# Editing a nanobody against phosphoglycerate mutase

The target is a bacterial 2,3-diphosphoglycerate-dependent phosphoglycerate mutase.

Target sequence: MKIYLIRHGESQSNYDKKQGNNYFCGQLDVPLTEKGTRDAQFLQSYFDKHRVQQIYLSDLQRTRQTYNAIFDKDIPAETTALLRERSLGIFEGLHVEDVEQQSEYTHFFNDDNYREFRHSFTQKAPEGESYEDVLARVQHFFEQEVDKSLDSIAIVAHQVVIRCIFVYLGYETKAQVIDKKIENCKPYYVEL

Starting nanobody, numbered sequentially along its chain: EVQLVESGGGLVQAGGSLRLSCAASGRTSGIYWMGWFRQAPGKERTFVARIDWSSGITYYADSVKGRFTISRDNAKNTVYLQMNSLKPEDTAIYYCAAFAITESGSIKTYWGQGTQVTVSS

Backbone model:
Amino acid sequence: MKIYLIRHGESQSNYDKKQGNNYFCGQLDVPLTEKGTRDAQFLQSYFDKHRVQQIYLSDLQRTRQTYNAIFDKDIPAETTALLRERSLGIFEGLHVEDVEQQSEYTHFFNDDNYREFRHSFTQKAPEGESYEDVLARVQHFFEQEVDKSLDSIAIVAHQVVIRCIFVYLGYETKAQVIDKKIENCKPYYVEL
Amino acid sequence: EVQLVESGGGLVQAGGSLRLSCAASGRTSGIYWMGWFRQAPGKERTFVARIDWSSGITYYADSVKGRFTISRDNAKNTVYLQMNSLKPEDTAIYYCAAFAITESGSIKTYWGQGTQVTVSS
């Protein structure tokens, strides 16, 4: 099975971080920027040449907007919460500096072994997810939701989800994948 | 573009209760969540509670969980904080906050002026 992995286009939170407005995004339902939408539209010609039989996407707004910009409506598509970005729980929509100053959370920012909890397979924000939690729902998605009779599919998702797909399919180790940059609107090709 | 006005602060004995209100006005259509932060004397402002505007899902800091309840009235663009079993360490200025997208697509936190809560032993 041919699999095309696409991280959503530039979101408002991606842009805001570049401008010094650094808040935890996670599953916060932020939209694409205009640039993010235009970048996604440039993938139309790529997927005209690499037509897929089924599309799976996260149910978050930014992945739906990316899907709408890339693909024809005549290709079957399914949204699922299993492909949502890693939940950051209580921290979602809070500024990083505000969380760092709260004494009950300072330990998340002093972890020298994994730099920050954001790069750890085991740590998670209160009411949030670790990478291991995301990997588990990626496994469930592939085992229970993917039609394995298909020859080609596309998955429109998020950075941590795509990293976990690389781990699940055996393309990356857990140790290596945390350093793998997943670019917005870049097709990654893998095989199941 | 969003204006926030808190009310309901005051002086209360330890073990007592208070209810804070925060009314949002102006451009309220893009609110992702409303919530409360607090700032004790000489300390930084810290998260207390929030409610996601569309879903109604609530989040609490561990220090207030089980004692404080956040709720909303979407028709009035108002959020409430019911504070029970108050302790002297809950003494702070309580700020209402709204996290919202503007018409231009910027996302910002809007702050109220704050309301004092004082818990005496």

All structures and effects on binding described here were computed, and none has been tested experimentally.

1. The Trp33Met/Arg50Leu mutant looked, in the predictions, like a worse binder than the starting design, which remained the baseline. The edits removed a broad ring from CDR1 and a positive charge from CDR2. Neither design settled into a reliable position on the target, so no contact could account for the difference.

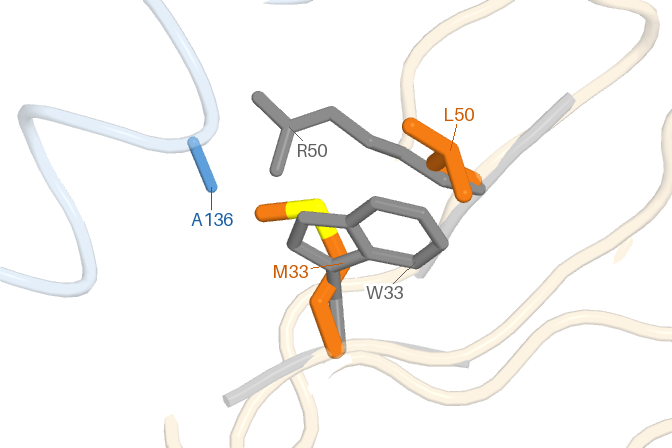
Trp33Met/Arg50Leu near target Ala136 in superimposed designs, with old side chains gray, new ones orange and target residues blue. In every panel, a dashed line is a polar contact in that particular model; a bond that most other predictions lack is treated as absent in the text.

2. Tyr32Ser/Gly105Thr in the binder was likely a poorer option than the baseline. It shrank an aromatic residue in CDR1 and put a branched side chain on a flexible CDR3 position. The binder's placement stayed uncertain, leaving the cause unknown.

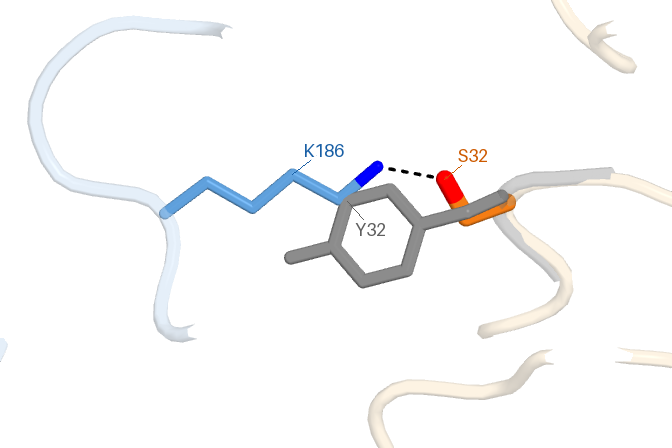
Tyr32Ser near target Lys186, with the two designs superimposed.

3. In this binder, Tyr59Asn/Gly105Leu was predicted to reduce binding. CDR2 lost a ring and CDR3 gained hydrophobic bulk, again with no dependable model of the complex. Both mutants that enlarged Gly105 had fared worse, but each carried another edit that could have been responsible.

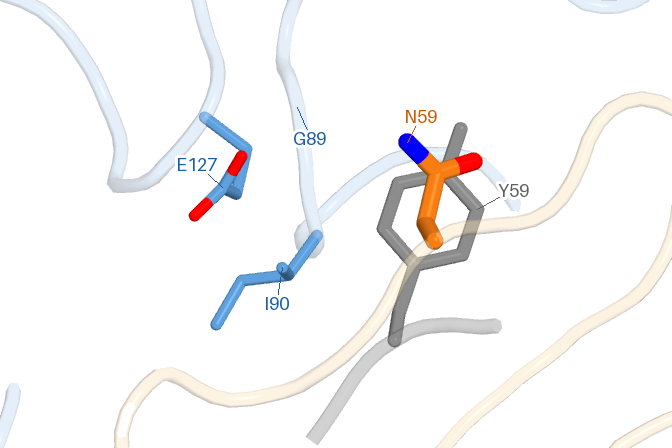
Tyr59Asn with target Gly89, Ile90 and Glu127.

4. As far as predicted binding went, Tyr59Glu/Ile101Tyr/Ile107Ala was detrimental. An acid replaced the CDR2 tyrosine, while in CDR3 position 101 became aromatic and position 107 lost most of its side chain. No clear interface emerged to explain the result, and the starting design stayed the baseline.

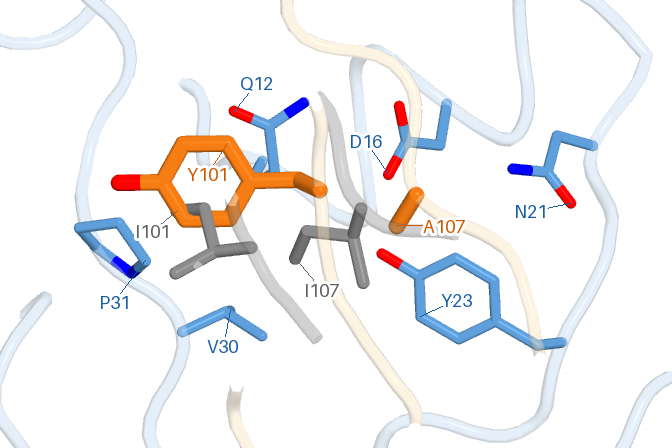
Ile107Ala and Ile101Tyr with target Gln12, Asp16, Asn21, Tyr23, Val30 and Pro31.

5. When Ile101Arg/Ile107Phe was introduced into the baseline, predicted binding improved greatly, and the binder took up a well-defined position. In CDR3, Phe107 nestled against target Gln12, Tyr23, Val30 and Pro31, while its backbone hydrogen-bonded to target Asp16 and Asn21. Binder Arg101 also leaned on target Pro31. A flat hydrophobic ring plausibly suited this patch of aromatic and aliphatic groups, although the two edits could not be credited separately. This mutant became the baseline.

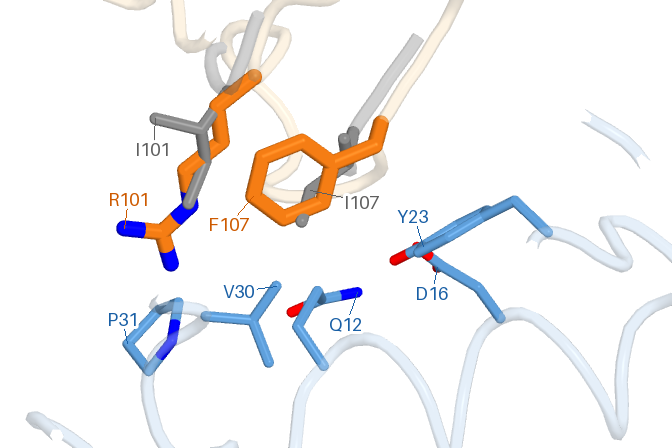
Ile107Phe and Ile101Arg with target Gln12, Asp16, Tyr23, Val30 and Pro31.

6. After Ser55Asp/Lys108Tyr, the binder was expected to hold the target more loosely than the baseline did. Position 55, in CDR2, made no lasting contact before or after. In CDR3, Tyr108 reached target Asn21, which Lys108 had not steadily done, and binder Arg50 gained a hydrogen bond to the backbone of target Ile90. These gains did not explain the decline. The shift toward negative charge may have mattered, since the target carries several acids around this site.

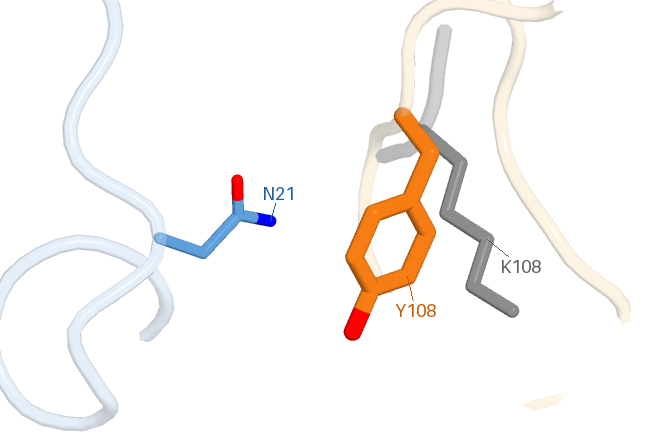
Lys108Tyr with target Asn21.

7. The Asp52Glu/Phe107Tyr/Lys108Leu mutant looked like a better binder in the models and became the baseline. Tyr107 kept the packing and backbone hydrogen bonds of the phenylalanine, and Leu108 only grazed target Asn21. In CDR2, the longer Glu52 came close to target Glu92, a normally unfavorable pairing of like charges, and binder Arg50 stopped packing against that same residue. The contacts therefore offered no clear reason for the gain.

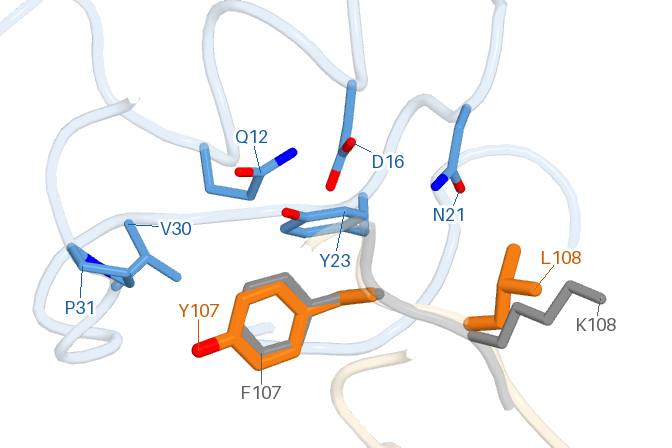
Phe107Tyr and Lys108Leu with target Gln12, Asp16, Asn21, Tyr23, Val30 and Pro31.

8. Tyr32Phe/Trp33Ile/Gly105Lys likely made a far poorer binder than the baseline, and its placement became uncertain. Binder Tyr32 had rested against target Leu28 and Asp29 and hydrogen-bonded to the Asp29 backbone, while binder Trp33 had covered target Gly93 and Leu94. Binder Gly105 had formed a backbone hydrogen bond with target Gln12. Losing the tyrosine hydroxyl, shrinking the tryptophan or crowding the glycine's site could each have contributed.

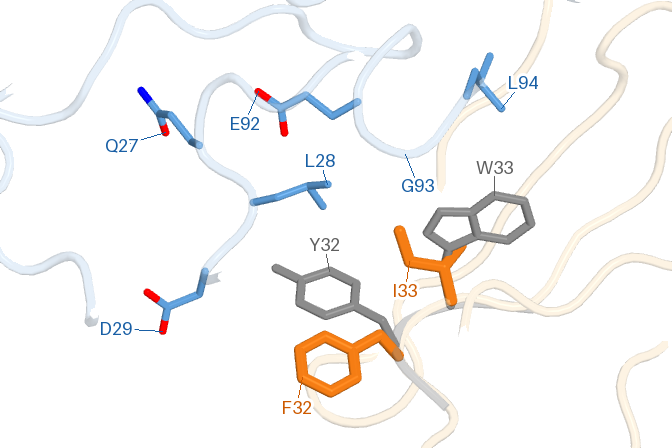
Trp33Ile and Tyr32Phe with target Leu28, Asp29, Gly93 and Leu94.

9. In this binder, Tyr107Phe/Leu108Tyr reduced computed binding. Phe107 touched the same target residues as the tyrosine had, and Tyr108 lay more fully against target Asn21 than the leucine had. As in mutant 6, a tyrosine at 108 added contact within a weaker design. Either that ring or the missing hydroxyl at 107 may have been the cost, but the contacts showed neither.

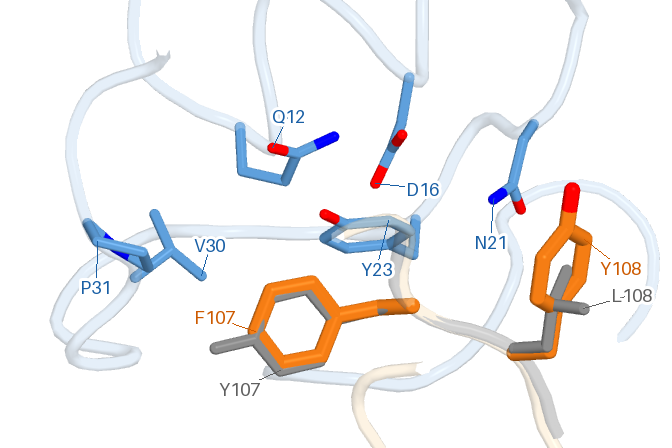
Tyr107Phe and Leu108Tyr with target Gln12, Asp16, Asn21, Tyr23, Val30 and Pro31.

10. For predicted binding, Tyr59Val/Ser106Tyr/Leu108Pro was strongly detrimental, leaving no trustworthy docked structure. Binder Tyr59 had packed against target Gly89 and Ile90, which a short valine might not reach. In CDR3, Ser106 had hydrogen-bonded to Asp16 on a target helix, where a tyrosine might not fit. Leu108 had only brushed target Asn21, but a proline there could have distorted the backbone next to binder Tyr107.

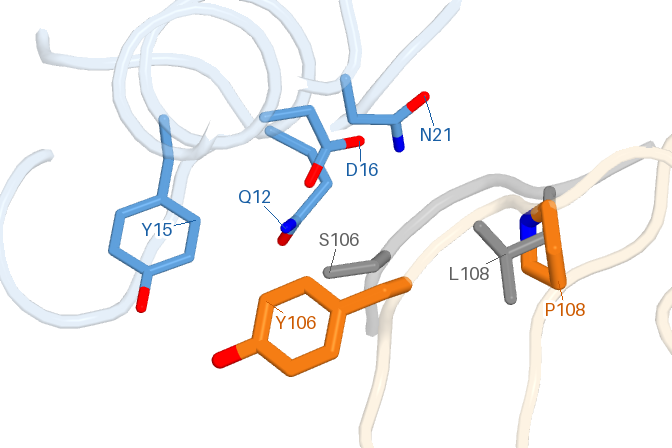
Ser106Tyr and Leu108Pro with target Gln12, Tyr15, Asp16 and Asn21, with the two designs superimposed.

11. When Phe99Asn/Leu108Ile entered the baseline, modeled binding declined sharply and the interface was no longer well defined. Phe99, in CDR3, had packed against target Tyr23, Leu28 and Gly93, bridging separate stretches of loop. A small polar asparagine would be a poor substitute on that largely nonpolar surface. This seemed a likelier cause than the conservative edit at 108, which had only skimmed target Asn21, though neither was tested alone.

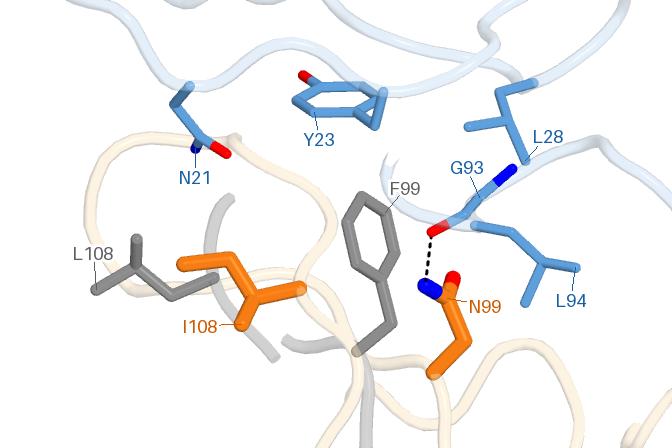
Phe99Asn and Leu108Ile with target Asn21, Tyr23, Leu28, Gly93 and Leu94.

12. After Tyr32Val/Trp33Val/Ser106Phe, the binder was predicted to hold on far more loosely than the baseline and could not be placed with confidence. Valines replaced the CDR1 rings that had covered target Leu28, Asp29, Gly93 and Leu94. The phenylalanine side chain could not supply the serine's hydrogen bond to target Asp16. Together with mutants 8 and 10, this suggested a need for large CDR1 residues, a small polar residue at 106, or both.

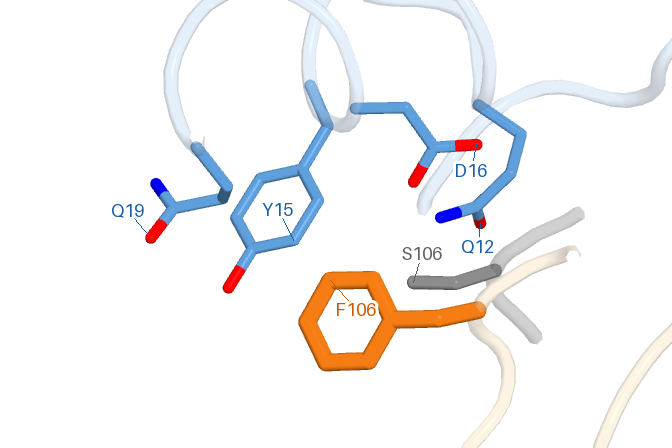
Ser106Phe with target Gln12, Tyr15, Asp16 and Gln19, with the two designs superimposed.

13. The Arg50Lys/Gly105Ala/Leu108Arg mutant was modeled as a better binder and became the baseline. Lys50 kept the arginine's hydrogen bonds to the backbone of target Ile90 and Glu92 but gave up the one to Gly89. Its compact charged tip may have suited the carbonyls of that loop. Ala105 only grazed target Gln12, without the glycine's hydrogen bond, whereas Arg108 packed against target Asn21. Elsewhere, binder Phe99 gained contact with target His95, and framework Glu44 with target Gln102. The benefit could not be assigned to any single edit.

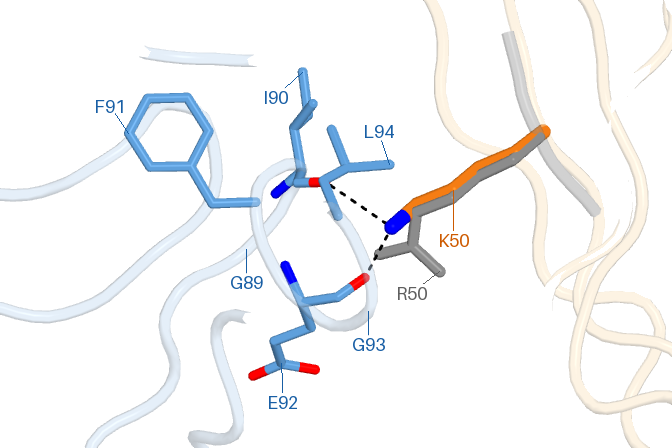
Arg50Lys with the target loop from Gly89 to Leu94.

14. Tyr32Trp/Phe99Thr/Ala105Ser was likely a much poorer binder than the baseline, and the models no longer placed it reliably. Threonine probably could not fill the space that Phe99 had occupied among target Tyr23, Leu28, Gly93 and His95. Tryptophan kept position 32 aromatic but changed its shape and removed the hydroxyl, endangering the hydrogen bond to target Asp29. The edit at 105, which had hardly met target Gln12, was the mildest chemically.

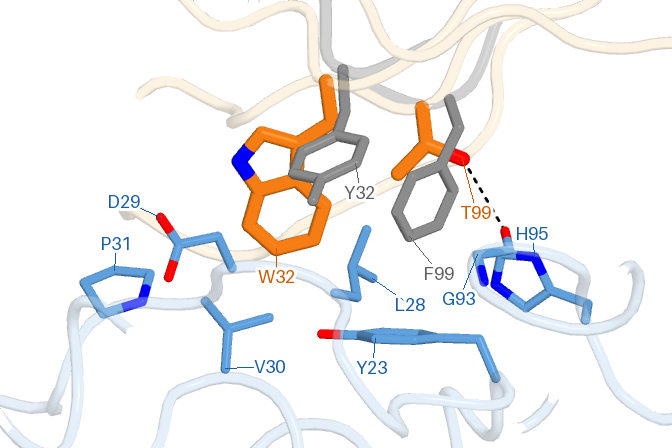
Tyr32Trp and Phe99Thr with target Tyr23, Leu28, Asp29, Gly93 and His95.

15. In this binder, Tyr32His/Phe99Leu/Tyr107Arg was predicted to reduce binding severely, again without a dependable structure. Histidine offered a shorter reach toward target Leu28 and Asp29. Leucine kept position 99 hydrophobic but lacked a flat face for target Tyr23 and its neighbors. Arginine brought a charge to where Tyr107 had met target Val30 and Pro31. With all three rings altered together, their separate importance remained unknown.

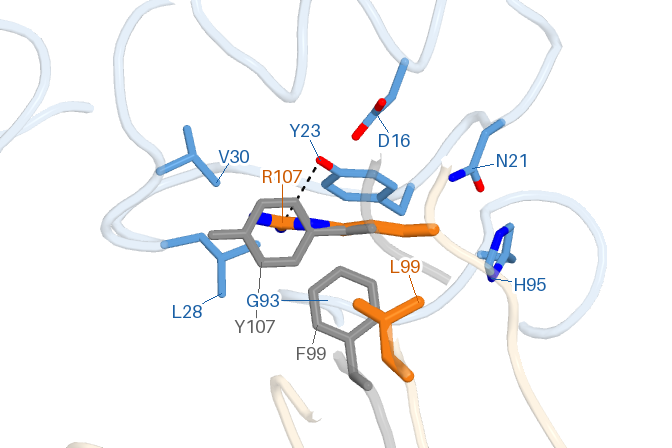
Tyr107Arg and Phe99Leu with target Tyr23, Leu28, Val30, Gly93 and His95.

16. As far as computed binding went, Ala105Gly/Tyr107Leu/Arg108Leu was about neutral, and the baseline was kept. Leu107 retained the packing against target Gln12 and Tyr23 and the backbone hydrogen bonds, but no longer reached Val30 or Pro31. Gly105 and Leu108 only brushed target Gln12 and Asn21, respectively. Binder Phe99 lost target His95, and binder Glu44 lost target Gln102 and Ser103. New contacts from binder Tyr59 to target Glu127 and from the backbone of binder Asp62 to target Glu104 may have compensated. A ring at 107 was apparently not essential in this setting.

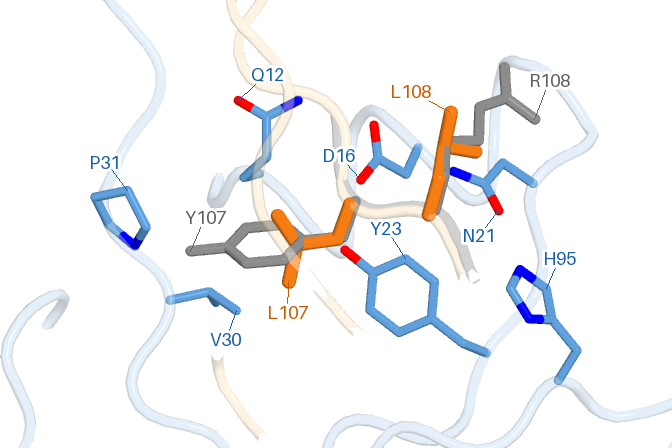
Tyr107Leu and Arg108Leu with target Gln12, Asn21, Tyr23, Val30 and Pro31.

17. When Lys50Arg/Ala105Gly/Tyr107Phe was introduced into the baseline, predicted binding fell steeply. Arg50 hydrogen-bonded to the backbone of target Gly89 and Glu92, whereas the lysine had engaged Ile90 and Glu92. Gly105 regained its backbone hydrogen bond to target Gln12, and Phe107 matched the tyrosine's contacts. Binder Phe99 lost target His95, but that had also happened in the neutral mutant 16. These modest shifts did not explain so large a drop, although the result was consistent with a preference for Lys50, Tyr107 or both.

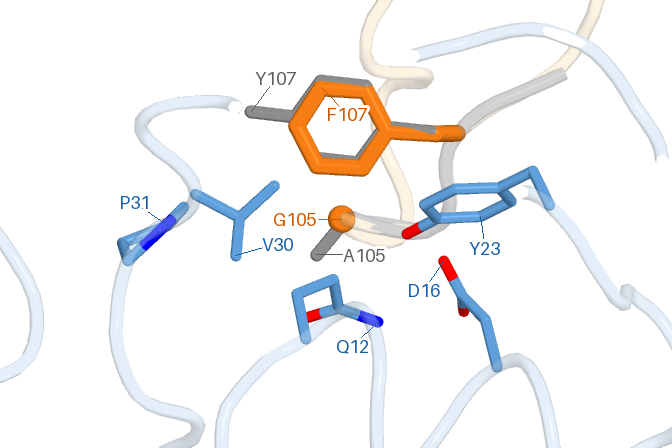
Tyr107Phe and Ala105Gly with target Gln12, Asp16, Tyr23, Val30 and Pro31.

18. After Tyr107Trp/Arg108Asn, the binder was expected to grip the target much more loosely than the baseline did. Trp107 kept the backbone hydrogen bonds and most of the packing but lost target Pro31. Asn108 only skimmed target Asn21 and His95. Binder Phe99 also lost target His95, while binder Lys50 gained packing against target Ile90. Since leucines at 107 and 108 had been tolerated with similar losses, the tryptophan's bulk or the short polar asparagine may have been the problem.

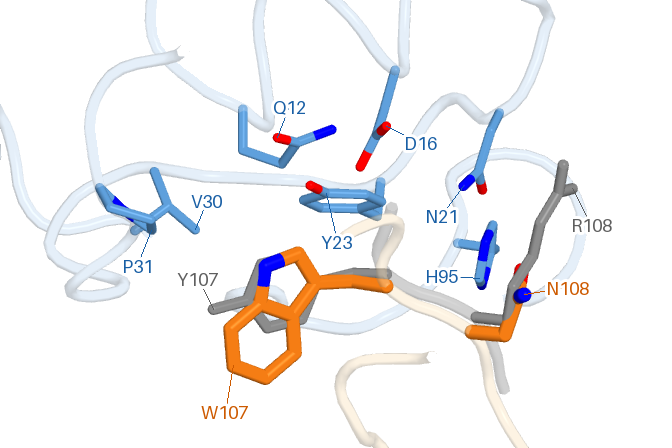
Tyr107Trp and Arg108Asn with target Gln12, Asn21, Tyr23, Val30, Pro31 and His95.

The best design was mutant 13, predicted to bind far better than the starting nanobody and modeled with a well-defined interface. Relative to the start, it carried Arg50Lys/Asp52Glu/Ile101Arg/Gly105Ala/Ile107Tyr/Lys108Arg.

Final sequence: EVQLVESGGGLVQAGGSLRLSCAASGRTSGIYWMGWFRQAPGKERTFVAKIEWSSGITYYADSVKGRFTISRDNAKNTVYLQMNSLKPEDTAIYYCAAFARTESASYRTYWGQGTQVTVSS

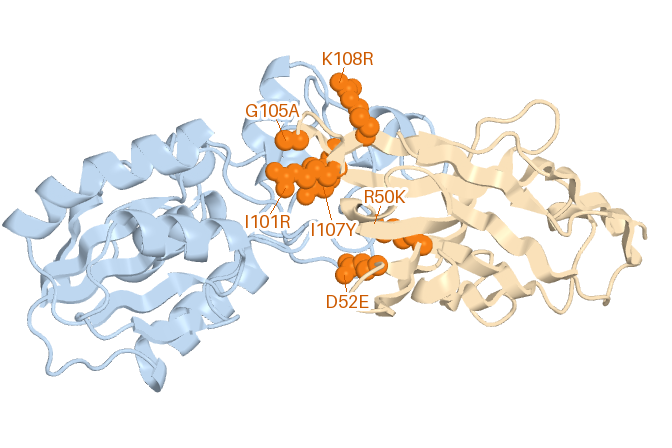
The whole final complex, with the target pale blue, the binder pale orange and the side chains that differ from the start as orange spheres.

Against this target, the predictions favored aromatic side chains spread across a surface made mostly of loops. Binder Tyr107 covered target Gln12, Tyr23, Val30 and Pro31, with its backbone anchored to Asp16 and Asn21. Binder Phe99 spanned target Tyr23, Leu28, Gly93 and His95. In the binder's CDR1, Tyr32 met target Leu28 and Asp29, and Trp33 met Gly93 and Leu94, each adding a hydrogen bond to the target backbone. In its CDR2, Tyr59 lay against target Gly89 and Ile90.

Around these rings, the models favored a lysine at binder position 50 for the backbone of target Ile90 and Glu92, an arginine or leucine at 108 beside target Asn21, and small residues at 105 and 106. Binder Thr109 hydrogen-bonded to target His95. The framework, never edited, also took part: Phe37 and Phe47 packed against target Leu94, Glu44 and Thr46 met target Gln102, and Lys65 formed a salt bridge with target Glu127. Like charges remained close between binder Glu52 and target Glu92 and between binder Asp62 and target Glu104, and relieving them in the final design was not tested.

The predictions argued against replacing the rings at binder positions 32, 33, 59 and 99, and against bulk at 105 or 106. At 107, leucine was tolerated, while arginine and tryptophan appeared only in much weaker mutants, as did proline and asparagine at 108. Every mutant combined several edits, so these preferences were inferences from combinations, and added contacts alone did not reliably signal better predicted binding.